# Side-chain chemistry at a nanobody interface with a bacterial nucleotidyltransferase domain

A site made of an acidic helix and a neighbouring strand poses a mixed chemical problem. A binder must replace the water around charged side chains and exposed backbone while fitting the nonpolar surface between them. Here the target is a nucleotidyltransferase domain-containing protein from the Terrabacteria group, and the binder is a nanobody. All structures are predicted, and every outcome is computed from them rather than measured.

Target sequence: MSATDDILDEVVRRIADQVHPRRVILFGSAARGQQHRDSDFDLLVVMPDGTHRRRTAQYLYAHLGSDRPPVDLVVATETDIELHGDTPGYIYRAALREGKELHAA

Starting nanobody: QVQLAESGGGLVQPGGSLRLSCSASGGTFTIYYNGWYRQAPGKQRELVASIDTSGGIRTNYADSVKGRFTISRDNVEKRVYLEMNNLKPEDTAVYYCNAKRVLSEYWGQGTQVTVSS

Of the nanobody's three binding loops, CDR1 initially lies against the target helix around D9 and reaches the strand at K100 and H103. CDR2 hydrogen-bonds to the target backbone at G99 and E101, while CDR3 gathers around target D5.

## 1. G55→R

Binder G55, in CDR2, shares a backbone-to-backbone hydrogen bond with target G99. With arginine, the modelled interaction gets weaker, and the starting design remains the current lead. R55 bonds to the backbone of target R97 and rests on G99, but the original bond disappears, as do the bonds from binder T28 and F29 to target D9. These losses probably outweigh gains elsewhere, including a salt bridge from binder R101 to D9.

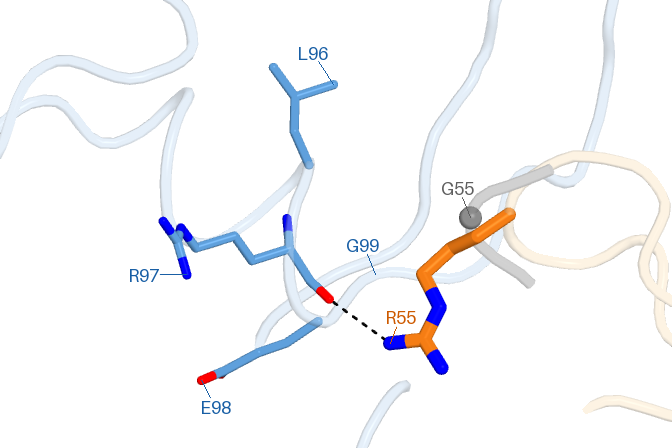
G55→R near target R97 and G99, with the old binder overlaid on the new pose (old side chain gray, new orange, target residues blue). The close-ups each come from a single predicted structure, whose polar contacts are dashed; a bond that most other predictions lack is treated as absent in the text.

## 2. T30→H

Binder T30, in CDR1, sits against target L8 and D9, and its backbone bonds to D9. The modelled interaction becomes much weaker. No reliable pose emerges, possibly because a histidine ring is too bulky so close to the helix.

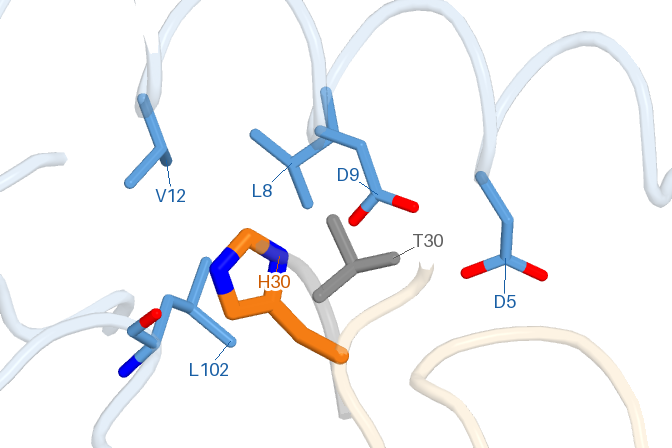
T30→H beside target L8, D9 and V12.

## 3. F29→Y + Y106→N

Binder F29 lies across target D9, V12, R13, A16 and H103, with a backbone bond to D9, whereas binder Y106 has no consistent target contact. The modelled interaction gets stronger, and this variant becomes the current lead. Y29 keeps the same partners and N106 acquires none, so the contacts do not explain the gain. Neither mutation can be credited alone.

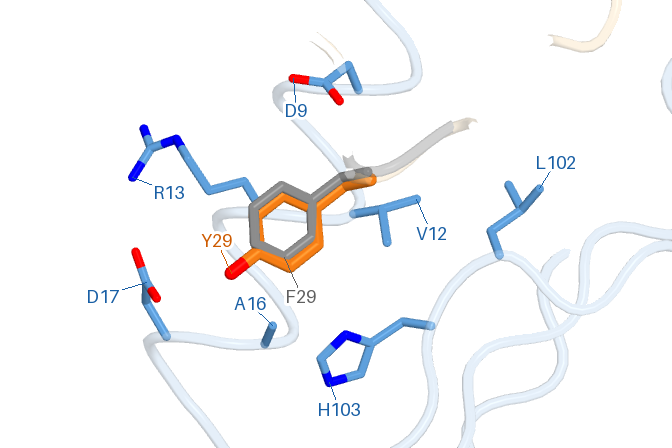
F29→Y among target V12, R13, A16 and H103.

## 4. Y32→W

Binder Y32, in CDR1, rests against target K100. The modelled interaction is essentially unchanged, and the mutation is not kept. W32 also meets K100, although binder Y29 loses touch with target H103. Either aromatic ring seems able to cover the lysine's hydrocarbon stem.

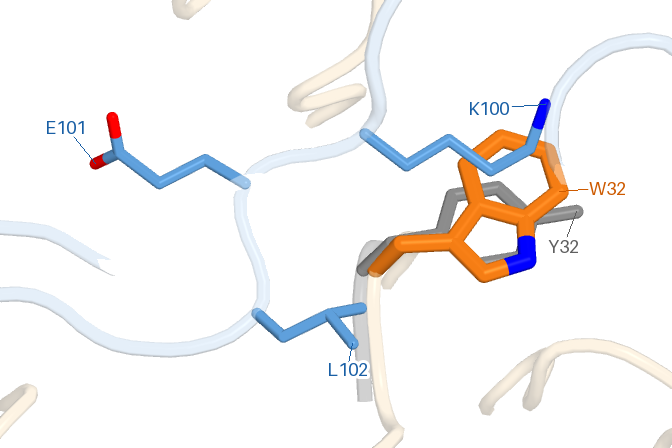
Y32→W beside target K100, E101 and L102.

## 5. Y29→V

Binder Y29 spans the target helix from D9 to A16 and reaches H103 on the strand. Valine weakens the modelled interaction, so tyrosine stays. V29 retains target D9 and V12 but gives up R13, A16 and H103. New contacts from binder T30 to target L102 and binder L103 to target M1 apparently cannot replace the ring's reach.

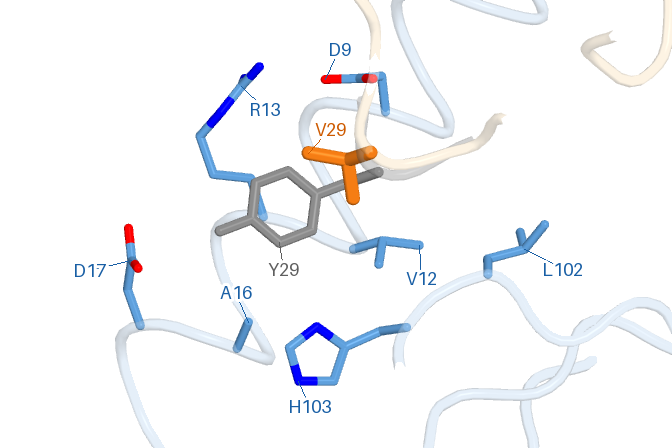
Y29→V with target D9, V12, R13 and A16.

## 6. Y29→T

Threonine replaces the same binder ring that bridges the target's helix and strand. The modelled interaction is far weaker than with the current lead. T29 adds a hydrogen bond to target D9 but packs against V12 alone, and binder R101 loses its bond to the backbone of target D5. An extra polar bond seems a poor exchange for broad nonpolar coverage.

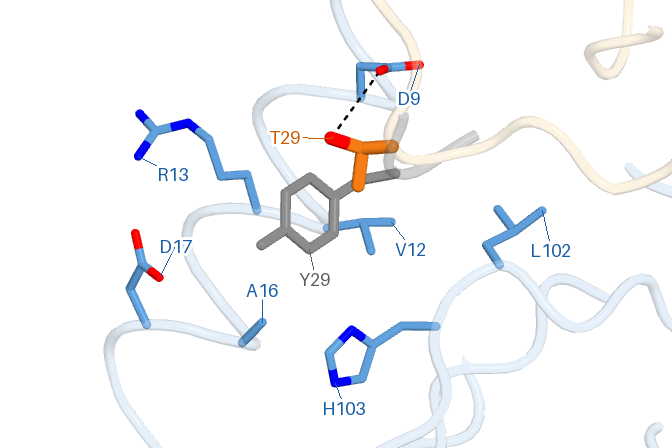
Y29→T with target D9, V12 and H103.

## 7. Y29→L + R101→Y

Binder Y29 covers the patch around target V12, while binder R101, in CDR3, contacts target D5 and forms a salt bridge with D6. Together the mutations greatly weaken the modelled interaction. The nanobody cannot be placed with confidence. Losing the ring at one position, the charge at the other, or both could be responsible.

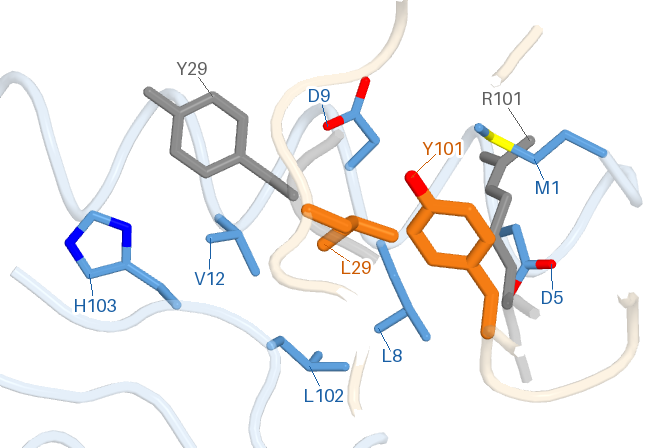
Y29→L + R101→Y near target D5, D9 and V12.

## 8. L103→Q

Binder L103, in CDR3, touches target T4 and D5 and bonds to D5 through its backbone. Glutamine strengthens the modelled interaction and joins the current lead. Q103 preserves those contacts, and binder framework residue K78 gains a hydrogen bond to target H103. An amide may suit this polar end of the helix better than leucine, though the local contacts do not establish why.

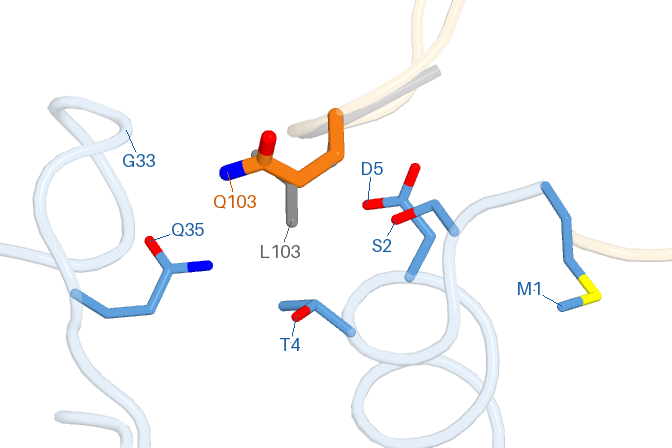
L103→Q beside target S2, T4 and D5.

## 9. Y29→G

In the current lead, binder Y29 contacts target D9, V12, R13 and H103. Without its side chain, the modelled interaction gets much weaker. G29 only grazes the target. Binder T30 gains bonds to target D9, but binder T28, N75 and K78 lose their respective contacts with target D9, A104 and H103. The ring may therefore help position the rest of the nanobody.

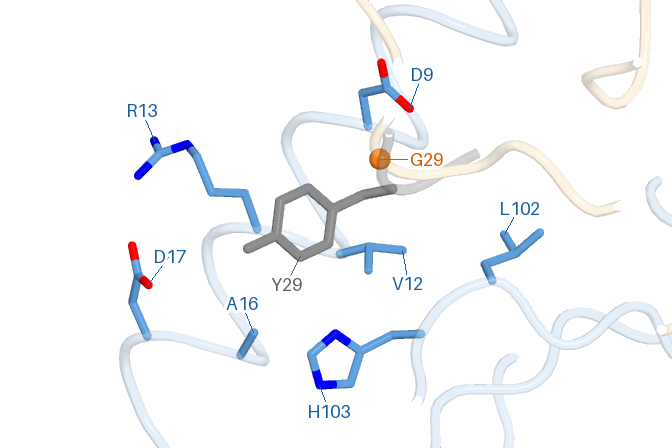
Y29→G with target D9, V12 and L102.

## 10. I31→H + S54→D

Binder I31 lightly brushes target E101 and L102, and binder S54 similarly skims target G99 and K100. The modelled interaction weakens sharply, and neither mutation is kept. No dependable pose is found. Histidine might fit poorly against the strand, or aspartate might be repelled by target E101, but their effects cannot be separated.

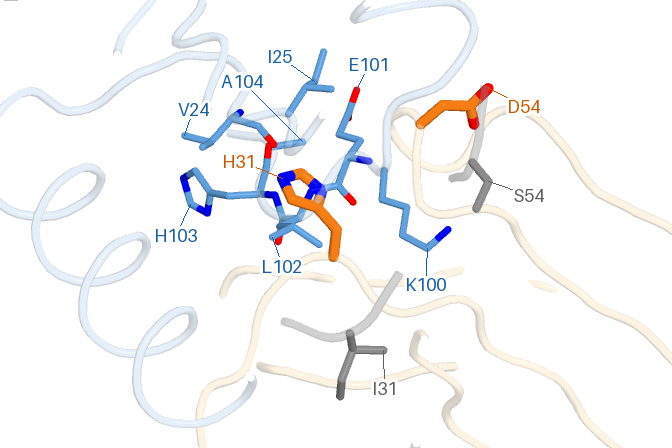
I31→H + S54→D overlaid on the earlier design's pose, near target K100, E101 and L102.

## 11. T53→K

Binder T53, in CDR2, lies against target E101 and bonds to its backbone through both main chain and side chain. Lysine makes the modelled interaction far weaker. The pose is uncertain, even though lysine could in principle pair with glutamate. A short hydroxyl-bearing residue probably fits the strand better than a long charged one.

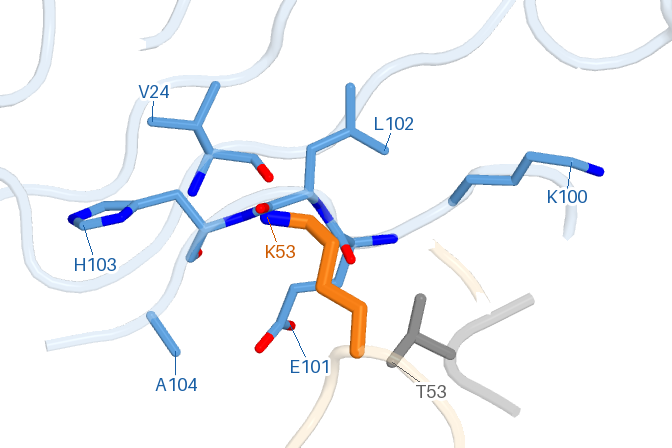
T53→K overlaid on the earlier design's pose, beside target K100 and E101.

## 12. R101→L

Binder R101 bonds to the backbone of target D5 and pairs its charge with D6. The modelled interaction becomes much weaker, so arginine stays. As with the earlier double mutation that removed it, no convincing placement results. This single change suggests that a positive, hydrogen-bonding side chain matters beside the acidic helix.

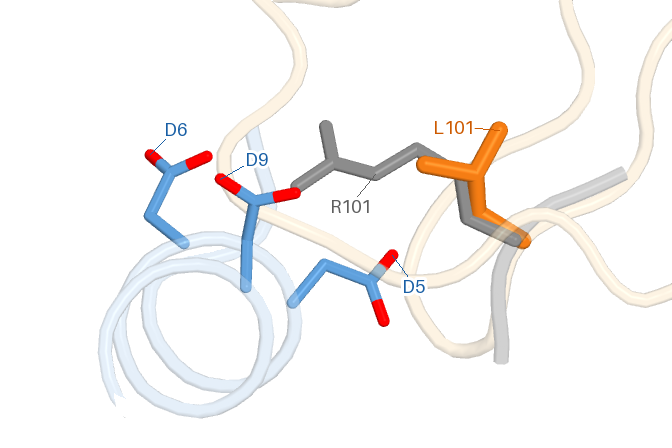
R101→L overlaid on the earlier design's pose, facing target D5, D6 and D9.

## 13. Y32→G

The ring of binder Y32 leans on target K100. With glycine, the modelled interaction is far weaker. The prediction settles on no clear arrangement. Since tryptophan is tolerated, the likely cause is lost aromatic packing, perhaps compounded by a more flexible loop.

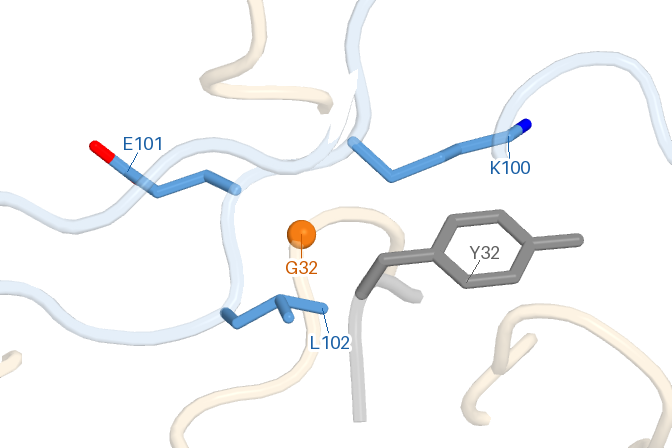
Y32→G next to target K100 and L102.

## 14. S54→Q

Binder S54 makes only glancing contact with target G99 and K100. The modelled interaction stays about level, and serine is retained. Q54 reaches the backbone of target E98 with a hydrogen bond and lies against K100. The cost of ordering a longer side chain may cancel these gains.

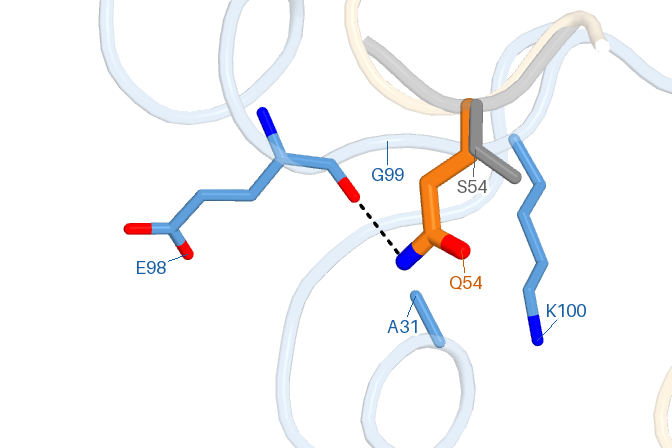
S54→Q near target E98, G99 and K100.

## 15. Y32→S + T53→M

Binder Y32 and T53 meet adjacent target residues, K100 and E101. This variant's modelled interaction is much weaker. S32 still touches K100, while M53 keeps the main-chain bond to E101 but loses the side-chain bond and packing. Both the missing ring and the missing threonine hydroxyl plausibly contribute, in unknown shares.

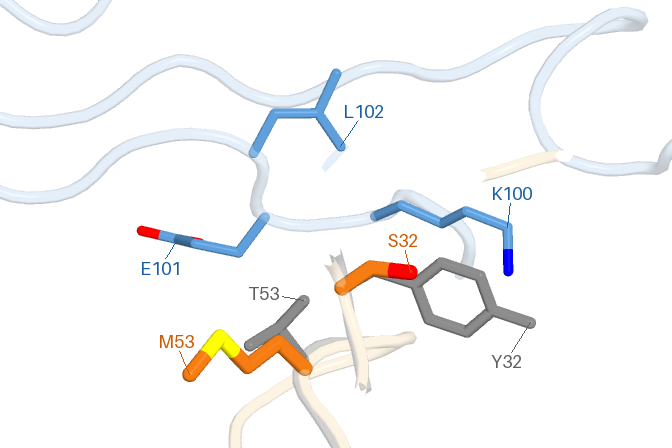
Y32→S + T53→M along target K100, E101 and L102.

## 16. Y29→T

This mutation recurs in a binder that now carries Q103, where Y29 touches target D9, V12, R13 and H103. Again the modelled interaction gets far weaker. T29 reaches only D9 and V12 and lacks the backbone bond to D9, while binder N75 and K78 lose their target contacts. New bonds from binder T30 to target D9 appear insufficient to offset the missing ring.

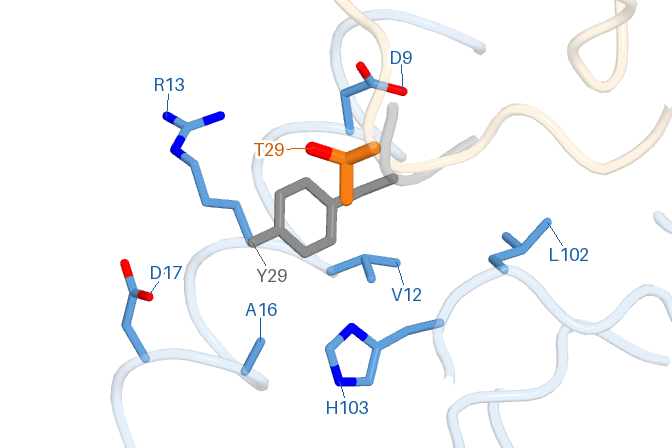
Y29→T with target D9, V12, R13 and H103.

## 17. T30→S

Binder T30 now sits against target D5, L8 and D9. The modelled interaction gets stronger, and serine enters the current lead. S30 bonds to D9 through both backbone and side chain. Binder V102 gains contact with target K100, although binder R101 loses its bond to the backbone of target D5. Removing a methyl group may let the hydroxyl approach D9 more easily, consistent with the poor result for bulky histidine.

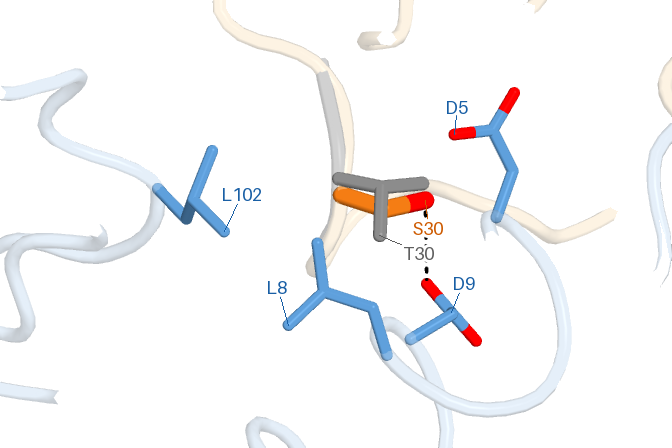
T30→S beside target D5, L8 and D9.

## 18. T28→D + V102→Q

Binder T28 bonds through its backbone to target D9. Binder V102 does likewise to target D5 and also touches K100. The modelled interaction weakens greatly, and the current lead stands. No trustworthy pose is available. Aspartate may be repelled by the acidic helix, or glutamine may fit poorly in valine's space, but neither is tested alone.

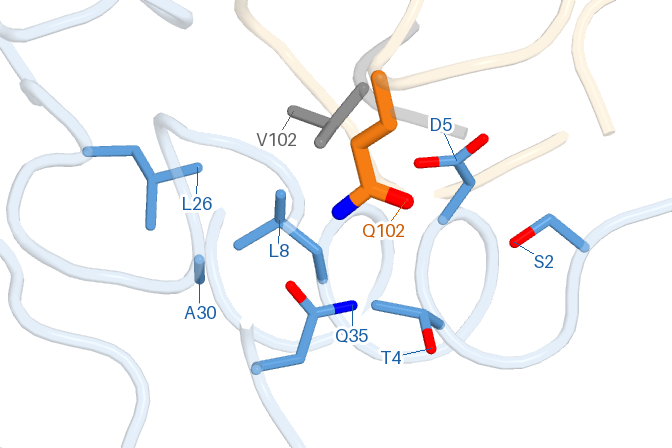
V102→Q overlaid on the earlier design's pose, near target T4, D5 and L8.

## What the predictions favor

The best design carries F29→Y + T30→S + L103→Q + Y106→N, and its modelled interaction is far stronger than that of the starting nanobody.

Final sequence: QVQLAESGGGLVQPGGSLRLSCSASGGTYSIYYNGWYRQAPGKQRELVASIDTSGGIRTNYADSVKGRFTISRDNVEKRVYLEMNNLKPEDTAVYYCNAKRVQSENWGQGTQVTVSS

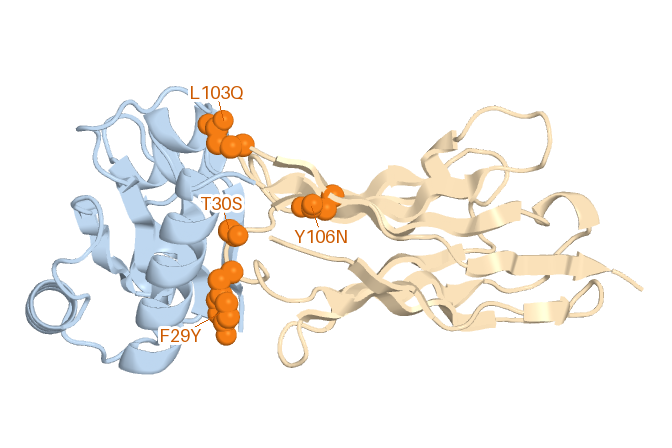
The whole final complex, with the target pale blue, the binder pale orange and side chains that differ from the start as orange spheres.

In CDR1, the predictions favor an aromatic ring at binder position 29, spanning target V12, R13, A16 and H103. They also favor a small hydroxyl side chain at 30 to bond with target D9, and tyrosine or tryptophan at 32 to cover target K100.

In CDR2, threonine at 53 and glycine at 55 are preferred for pairing with the target backbone, while 54 accepts serine or glutamine. In CDR3, arginine at 101 forms salt bridges with target D5 and D6, and the backbone of binder residues 102 to 104 bonds to D5. Glutamine is preferred over leucine at binder position 103.

The predictions argue against shrinking either aromatic residue, putting large side chains at 30, 53 or 55, or removing the charge at 101. Added acidic residues are also suspect, although they appear only in paired mutations. A new hydrogen bond alone is a poor guide to predicted affinity here, especially when it comes at the expense of aromatic packing or backbone pairing.